Scientist: The target is a cadherin domain of human Protocadherin-1: ERPSYEAELSENSPIGHSVIQVKANDSDQGANAEIEYTFHQAPEVVRRLLRLDRNTGLITVQGPVDREDLSTLRFSVLAKDRGTNPKSARAQVVVTVKDMNDNAPTI

The starting binder is a nanobody: QVQLQESGGGLVQPGGSLRLSCAASGSISSIYYMGWYRQAPGKQRELVAAINRRGRTYYADSVKGRFTISRDNAKNTVYLQMNSLKPEDTAVYYCTALDLRRDRAYWGQGTQVTVSS

A model of the two together, with the target as the first chain:
């Protein structure tokens, strides 16, 4: 059983909007600069619409997301230790795309 | 198969305008969005503007307010109107289309835009 991340993303979110940050399970803070994050078995659609920062694991929007055509983005992220004893871990990410008007009534 | 035909690049002075066109042909019914990326020498390719099939537009911050993307559905053509051009806009501009059903991205050959006095 692999770790999984779940996130929500409003359609029409602007380029650069933060979606979620993936982080390795061994989180020695001094070693964060030694972890490389890459997409793993991600569809081309995901790689074109989302950006993954290889150093921080932060996932941001880099293309238009429209709920009518895309309700869910599913992919994996690979975290690799760049140190002298390299290890790797995978996590699944599921991003649910929400309609702009999906806000629950407050009153 | 999707083919993208770009036109409209060239040399222009700072403050000038250019209009890029990109006509799509082939199996285009599942194209999710069309848009432009650009690549300046020594830099990574970056998104400039995109328009989805519902007409919603997206712009990089560096071009917002100066560039306008639009679409003519009858001609399957997307336009990029570039106003108030600056030397930093100099790049090869690539038309792109993303096919959702086939999970594929398509690219044009690129058209050079040069902004120089």
């Amino acid at each position: 059983e692999r770790p999984s991340y779940e996130a929500e993303l409003s359609e029409n979110s602007p380029i650069g909007h933060s979606v979620i940050q993936v982080k390795a399970n061994d989180s020695d803070q001094g070693a964060n600069a030694e972890i490389e994050y890459t997409f793993h078995q991600a569809p081309e659609v995901v790689r074109r619409l989302l950006r993954l920062d290889r150093n921080t694991g932060l996932i941001t929007v880099q293309g238009p997301v429209d709920r009518e055509d895309l309700s869910t983005l599913r992919f994996s992220v690979l975290a690799k230790d760049r140190g002298t004893n390299p290890k790797s871990a995978r996590a699944q990410v599921v991003v649910t795309v929400k309609d702009m008007n999906d806000n629950a009534p407050t009153i | 198969q999707v083919q993208l035909q770009e036109s409209g690049g060239g040399l222009v002075q700072p403050g000038g305008s250019l209009r890029l066109s990109c006509a799509a042909s082939g199996s285009i019914s599942s194209i999710y969005y069309m848009g432009w990326y650009r690549q300046a020498p020594g830099k990574q390719r970056e998104l400039v503007a995109a328009i989805n099939r519902r007409g919603r537009t997206y712009y990089a911050d560096s071009v917002k307010g100066r560039f306008t993307i639009s679409r003519d559905n009858a001609k399957n053509t997307v336009y990029l109107q570039m106003n108030s051009l600056k030397p930093e806009d100099t790049a090869v501009y690539y038309c792109t289309a993303l096919d959702l059903r086939r999970d594929r991205a398509y690219w044009g050959q690129g058209t050079q835009v040069t902004v120089s006095s």

Where do they meet?

Colleague: Numbering each chain sequentially, with no antibody scheme, the site covers the target's loop from Glu11 to Ile15, a helical stretch with Glu44, Val45, Arg48 and Leu49, and a loop running from Pro64 through the acidic Asp66, Glu68 and Asp69 to Leu70. All three of the nanobody's CDR loops take part. Every structure and binding outcome here comes from a predictive model, with nothing measured in an assay.

Scientist: What happens with arginine 104 to proline, in CDR3?

Colleague: Predicted binding is greatly reduced. Arg104 only grazes the target's Glu44, yet with proline the model finds no reliable docking. Proline restricts the backbone and lacks an amide hydrogen, so it may distort the loop.

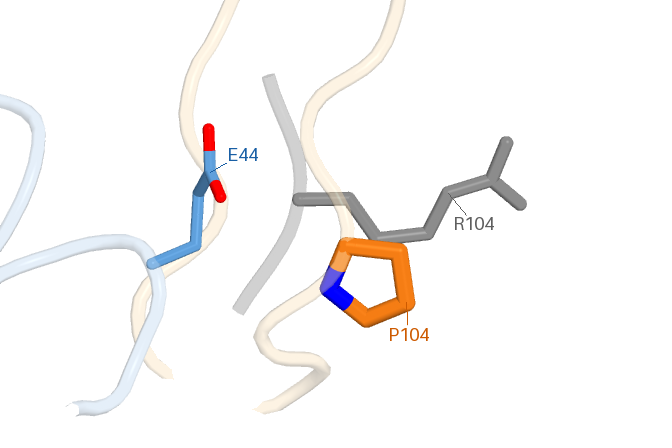
Arginine 104 to proline near the target's Glu44, with the old side chain gray, the new one orange and target residues blue. The close-ups each come from a single predicted structure, whose polar contacts are dashed; a bond that most other predictions lack is treated as absent in the text.

Scientist: And next door, aspartate 103 to glutamate?

Colleague: That is predicted to be harmful. Asp103 rests against the target's Pro43 and Glu44 and hydrogen bonds to the backbone of Glu44 and Val45. Glutamate loses those bonds, and the binder's Leu98 and Ala105 also lose some packing. The charge is the same, so the extra length is probably the trouble.

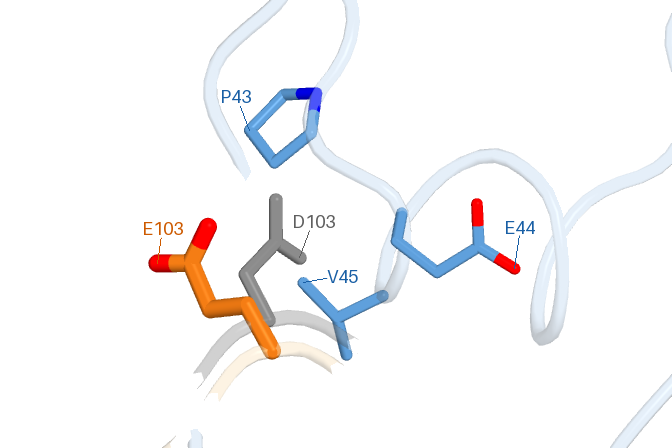
Aspartate 103 to glutamate, with the target's Pro43, Glu44 and Val45.

Scientist: How about arginine 54 to lysine, in CDR2?

Colleague: Predicted binding is essentially unchanged. Both side chains form salt bridges with the target's Asp66 and Glu68, so either positive group seems to serve. The starting sequence remains the working design.

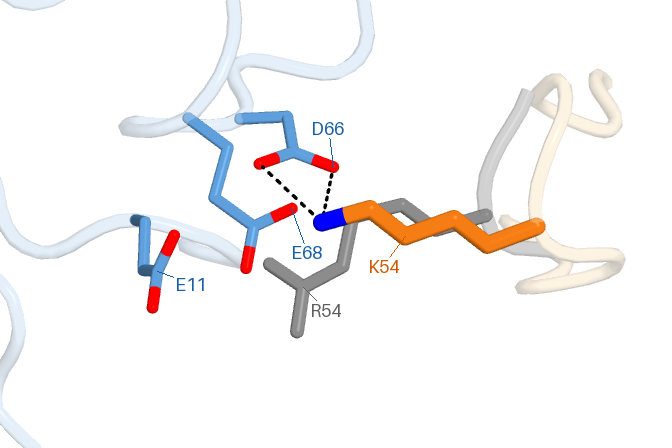
Arginine 54 to lysine, with the target's Glu11, Asp66 and Glu68.

Scientist: Suppose we combine tyrosine 32 to threonine, in CDR1, with aspartate 103 to asparagine.

Colleague: Predicted binding is reduced. Tyr32 touches the target's Leu49, Pro64, Asp66, Asp69 and Leu70 and hydrogen bonds to the backbone of Pro64 and Asp66, while threonine reaches only Asp69. Asn103 keeps the aspartate's contacts. That makes the lost ring a suspect, though neither edit is tested alone.

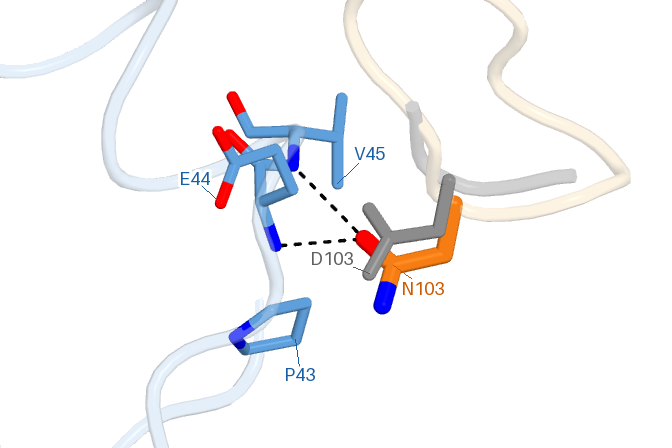
Aspartate 103 to asparagine, with the target's Pro43, Glu44 and Val45.

Scientist: What about aspartate 103 to isoleucine?

Colleague: It is predicted to be very harmful, and the model cannot place the binder with confidence. Isoleucine's branched hydrocarbon side chain cannot hydrogen bond to the backbone of the target's Glu44 and Val45. Alongside glutamate and asparagine, this suggests the position needs something both short and polar.

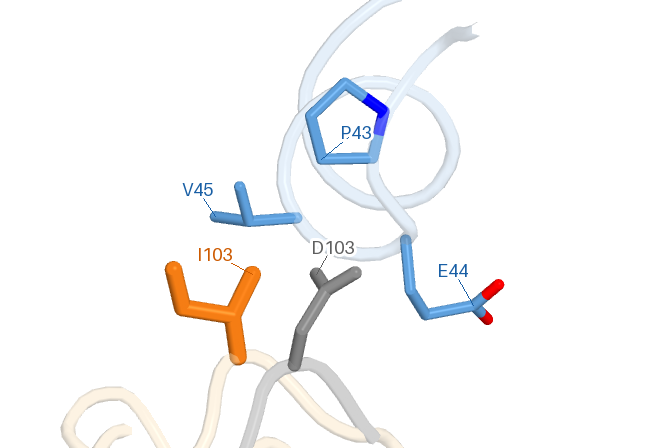
Aspartate 103 to isoleucine, with the target's Pro43, Glu44 and Val45.

Scientist: Take tyrosine 32 to lysine together with aspartate 99 to serine, in CDR3.

Colleague: The pair reduces predicted binding. Lys32 merely brushes the target's Asp69, giving up the tyrosine's broad contact, while residue 99 skims the target's Val45 either way. The edits can't be separated, but a flexible positive chain looks like a poor substitute for the ring, even beside acidic residues.

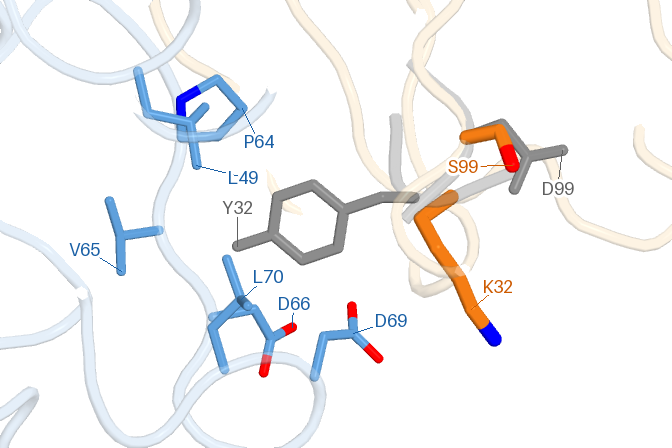
Tyrosine 32 to lysine and aspartate 99 to serine, with the target's Leu49, Pro64, Val65, Asp66, Asp69 and Leu70.

Scientist: Back in CDR2, what does tyrosine 58 to glutamate do?

Colleague: The edit is predicted to be harmful. Tyr58 hydrogen bonds to the target's Asn12 and lies against Pro64. Glutamate gives up Asn12 for Pro14 and Ile15, including a backbone hydrogen bond, and the binder's Leu98 loses the target's Leu49. With so many contacts remaining, the cost may come from adding negative charge near an acidic surface.

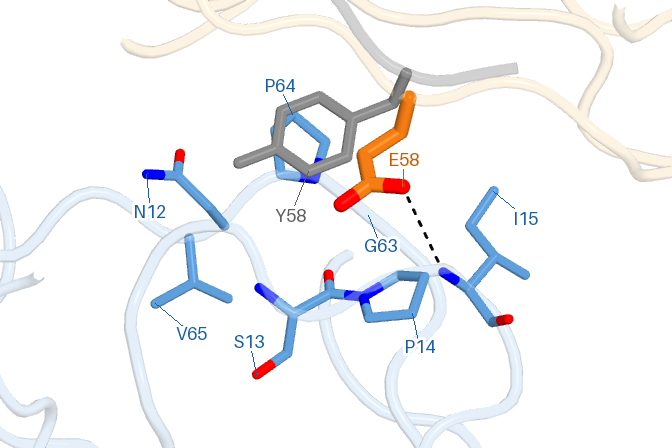
Tyrosine 58 to glutamate, with target residues including Asn12, Pro14, Ile15 and Pro64.

Scientist: And aspartate 99 to glutamate?

Colleague: It is predicted to be harmless, with no real gain. Asp99 has only a glancing contact with the target's Val45, and glutamate has no lasting one, so there seems little to lose.

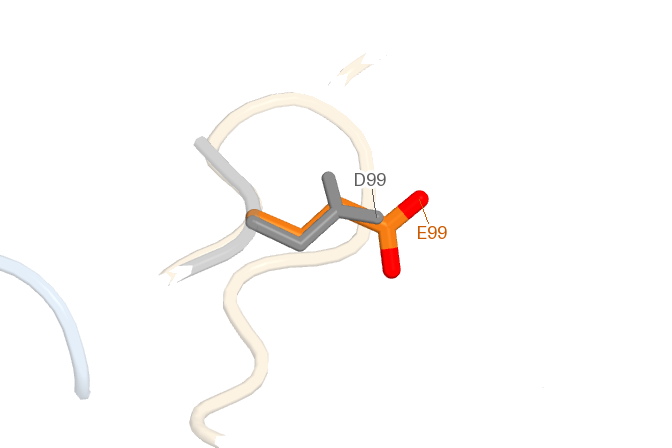
Aspartate 99 to glutamate, with no target residue close enough to be drawn.

Scientist: What of its neighbor, leucine 98 to phenylalanine?

Colleague: Predicted binding is improved, and this becomes the working design. Leu98 sits against the target's Val45, Arg48 and Leu49, whereas phenylalanine covers Glu44, Val45 and Arg48. The broader side chain may fit this helical face better. The gain comes even though the binder's Arg56 loses its salt bridge to the target's Glu11 and the binder's Ala105 loses Glu44.

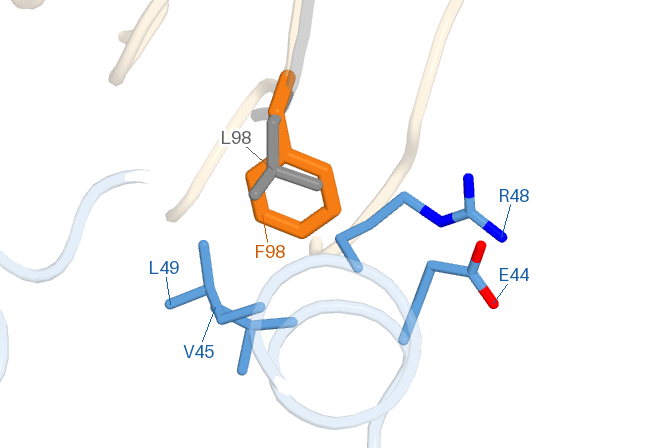
Leucine 98 to phenylalanine, with the target's Glu44, Val45, Arg48 and Leu49.

Scientist: Now asparagine 52 to phenylalanine, in CDR2?

Colleague: This improves predicted binding, so Phe52 joins Phe98 in the working design. Asparagine's hydrogen bond to the target's Asp66 gives way to a ring lying along Pro64, Val65 and Asp66, plausibly burying more nonpolar surface. Nearby, the binder's Leu47 takes up contact with Pro64 as its Tyr58 lets go and its Tyr32 loses a hydrogen bond there. The binder's Arg56 regains the bridge to the target's Glu11.

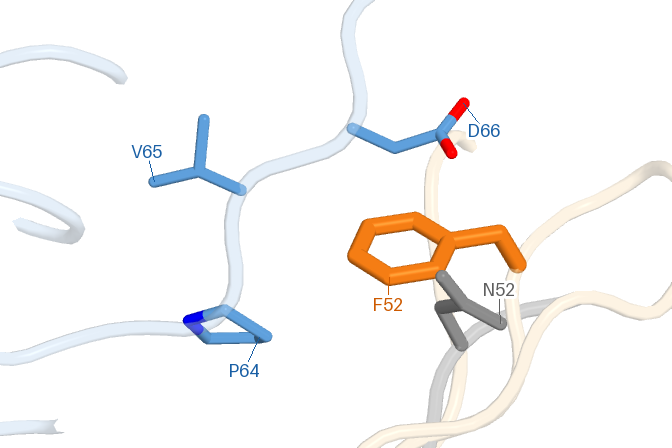
Asparagine 52 to phenylalanine, with the target's Pro64, Val65 and Asp66.

Scientist: What if we then change phenylalanine 52 to arginine?

Colleague: Predicted binding is sharply reduced. Arginine forms salt bridges with the target's Asp66 and Asp69 but leaves Pro64 and Val65, and the contacts just gained by the binder's Leu47 and Arg56 disappear. Charge pairing apparently can't replace the ring's fit.

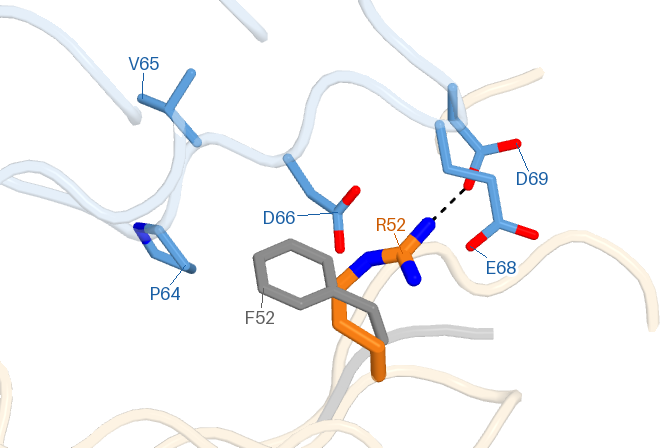
Phenylalanine 52 to arginine, with the target's Pro64, Val65, Asp66, Glu68 and Asp69.

Scientist: How does isoleucine 31 to phenylalanine, in CDR1, fare together with arginine 54 to lysine?

Colleague: Together they are predicted to be helpful, and both enter the working design. Neither side chain at 31 makes lasting contact with the target, and Lys54 keeps the salt bridge to the target's Glu68 while dropping the one to Asp66. The contacts don't explain the gain.

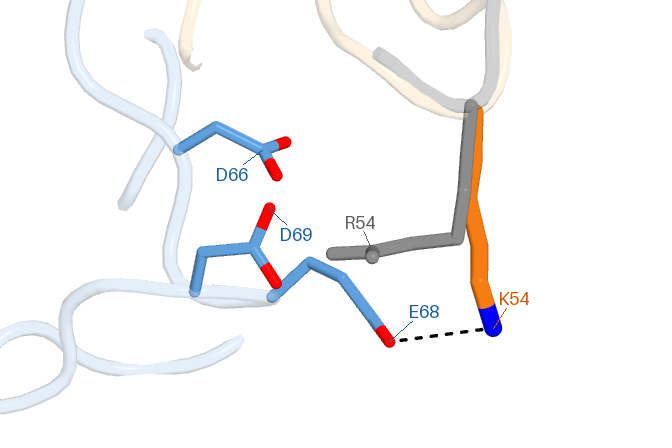
Arginine 54 to lysine, with the target's Asp66, Glu68 and Asp69.

Scientist: In CDR3, what about leucine 100 to lysine?

Colleague: Predicted binding is reduced. Leu100 nestles among the target's Val45, Asp69 and Leu70. Lysine adds a hydrogen bond to the Asp69 backbone but loses Val45, which suggests that bridging the two hydrophobic residues is worth more.

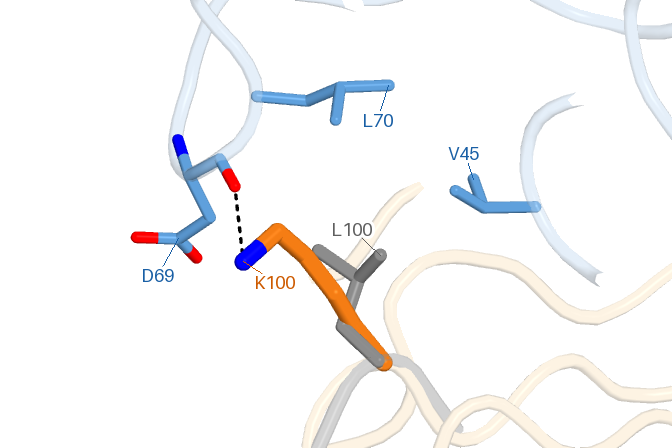
Leucine 100 to lysine, with the target's Val45, Asp69 and Leu70.

Scientist: Consider arginine 56 to lysine, in CDR2, with phenylalanine 98 to methionine.

Colleague: They leave predicted binding about unchanged. Lys56 keeps the salt bridges arginine now makes with the target's Glu11 and Asp66, and Met98 covers the same Glu44, Val45 and Arg48. The binder's Ala105 regains Glu44, while its Tyr58 loses the target's Asn12 and Pro14. As a pair these look like workable substitutes, but they aren't carried forward.

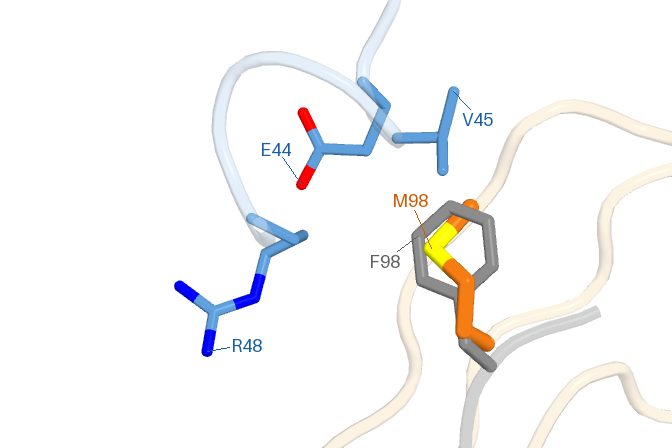
Phenylalanine 98 to methionine, with the target's Glu44, Val45 and Arg48.

Scientist: And phenylalanine 52 to tyrosine?

Colleague: That is predicted to be strongly harmful. Tyrosine keeps the contacts with the target's Pro64, Val65 and Asp66 and even adds hydrogen bonds to the backbone of the first two, so the contacts don't account for it. Perhaps the hydroxyl crowds a snug spot or is costly to strip of water.

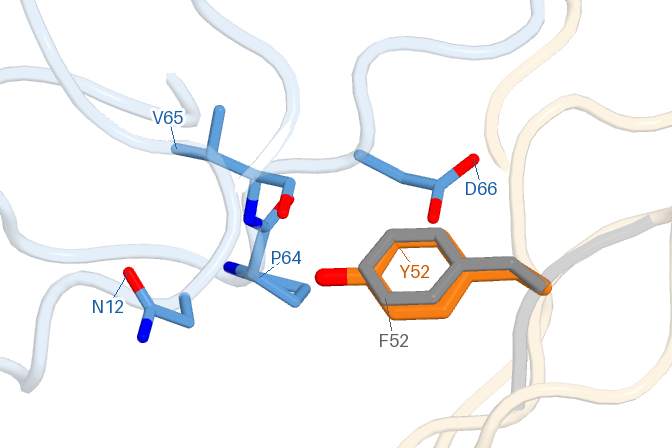
Phenylalanine 52 to tyrosine, with the target's Asn12, Pro64, Val65 and Asp66.

Scientist: What happens with tyrosine 58 to arginine?

Colleague: Predicted binding is largely unchanged. In the working design, Tyr58 lies along the target's Asn12, Pro14 and Ile15 and hydrogen bonds to the Ile15 backbone. Arginine bonds to the backbone of Asn12 and Ser13 instead, and the binder's Leu47 loses the target's Gly63. It looks like an even trade, and tyrosine stays.

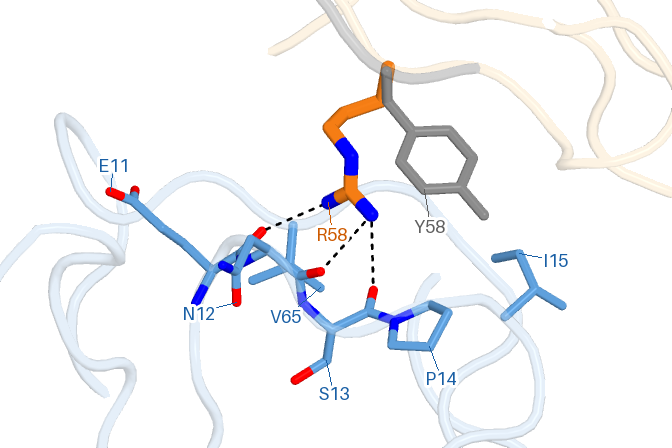
Tyrosine 58 to arginine, with target residues including Asn12, Ser13, Pro14 and Ile15.

Scientist: Suppose we revert lysine 54 to arginine.

Colleague: The reversal is predicted to be harmless, and lysine stays. Both residues form a salt bridge with the target's Glu68. Since this design keeps Phe31 and does about as well, the earlier joint gain probably comes from that residue, perhaps through an effect on the shape of CDR1.

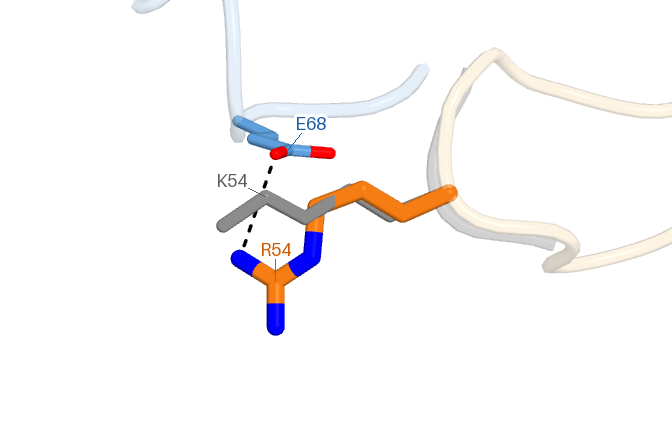
Lysine 54 to arginine, with the target's Glu68.

Scientist: What about tyrosine 58 to threonine?

Colleague: Predicted binding is about unchanged, so the edit isn't kept. Threonine makes just a hydrogen bond to the target's Asn12. The binder's Arg56 trades its bridge to the target's Glu11 for hydrogen bonds to Asn12 and the Val65 backbone, which may compensate. A ring seems optional at 58, where only the acidic replacement is predicted to hurt.

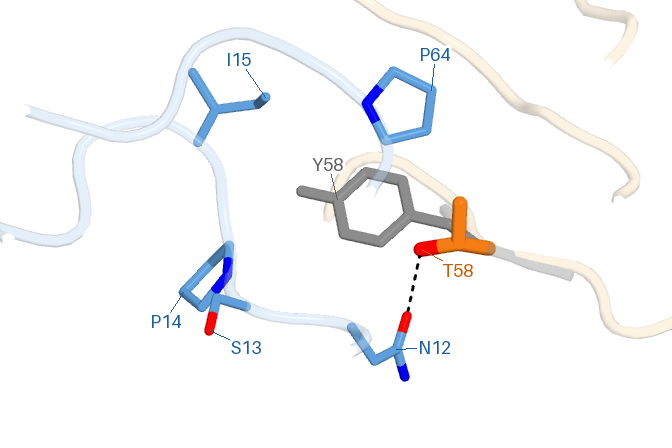
Tyrosine 58 to threonine, with the target's Asn12, Ser13, Pro14, Ile15 and Pro64.

Scientist: And tyrosine 33 to glycine, in CDR1?

Colleague: Here predicted binding is reduced. Tyr33 leans on the target's Pro64, and glycine has no side chain to do so. The binder's Ala50 also loses Pro64, and its Leu47 loses the target's Ile15 and Gly63, while new contacts from its Arg56 and Tyr58 don't appear to make up the loss. The ring may support the packing around it.

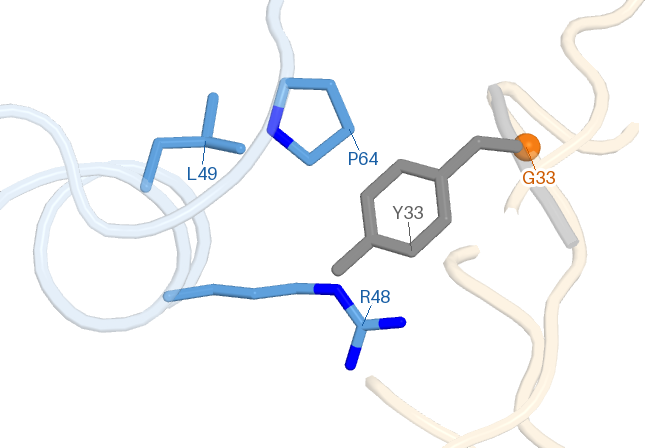
Tyrosine 33 to glycine, with the target's Arg48, Leu49 and Pro64.

Scientist: Which design comes out best overall?

Colleague: The one with isoleucine 31 to phenylalanine, asparagine 52 to phenylalanine, arginine 54 to lysine and leucine 98 to phenylalanine. Its predicted binding is greatly improved over the start, and its modelled interface is confident.

Its sequence is: QVQLQESGGGLVQPGGSLRLSCAASGSISSFYYMGWYRQAPGKQRELVAAIFRKGRTYYADSVKGRFTISRDNAKNTVYLQMNSLKPEDTAVYYCTAFDLRRDRAYWGQGTQVTVSS

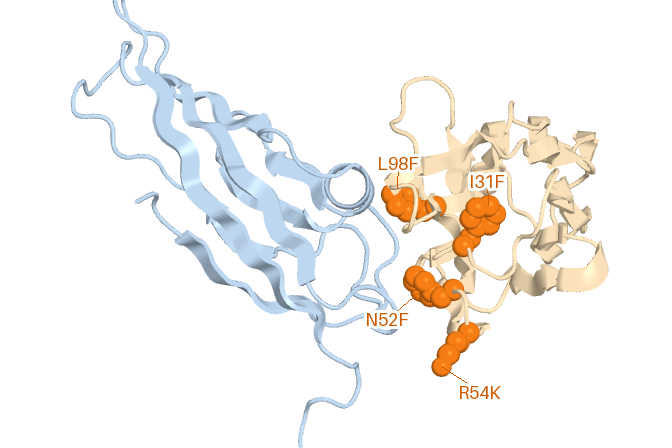
The whole final complex, with the target pale blue, the binder pale orange and the side chains that differ from the start as orange spheres.

Scientist: So what does this target want from a binder?

Colleague: The predictions favor nonpolar packing around the target's Pro64, supplied by the binder's Phe52 and Tyr33 along with Ala50 and the framework's Leu47. They also favor a large nonpolar side chain at binder position 98 against the target's helix, and leucine at 100 between the target's Val45 and Leu70. Tyr32 looks worth keeping, though it is only replaced in paired edits, and Phe31 seems to help indirectly.

Among polar contacts, they favor a short hydrogen bonding side chain, aspartate, at binder position 103, facing the backbone of the target's Glu44 and Val45. Positive residues at 53, 54 and 56 meet the target's Glu11, Asp66, Glu68 and Asp69, with lysine and arginine interchangeable at 54.

They disfavor arginine or tyrosine at 52, glycine at 33, glutamate at 58, lysine at 100, glutamate or isoleucine at 103, and proline at 104. On this surface, an added salt bridge or hydrogen bond is no guarantee of better predicted binding, especially where it replaces a nonpolar side chain that already fits.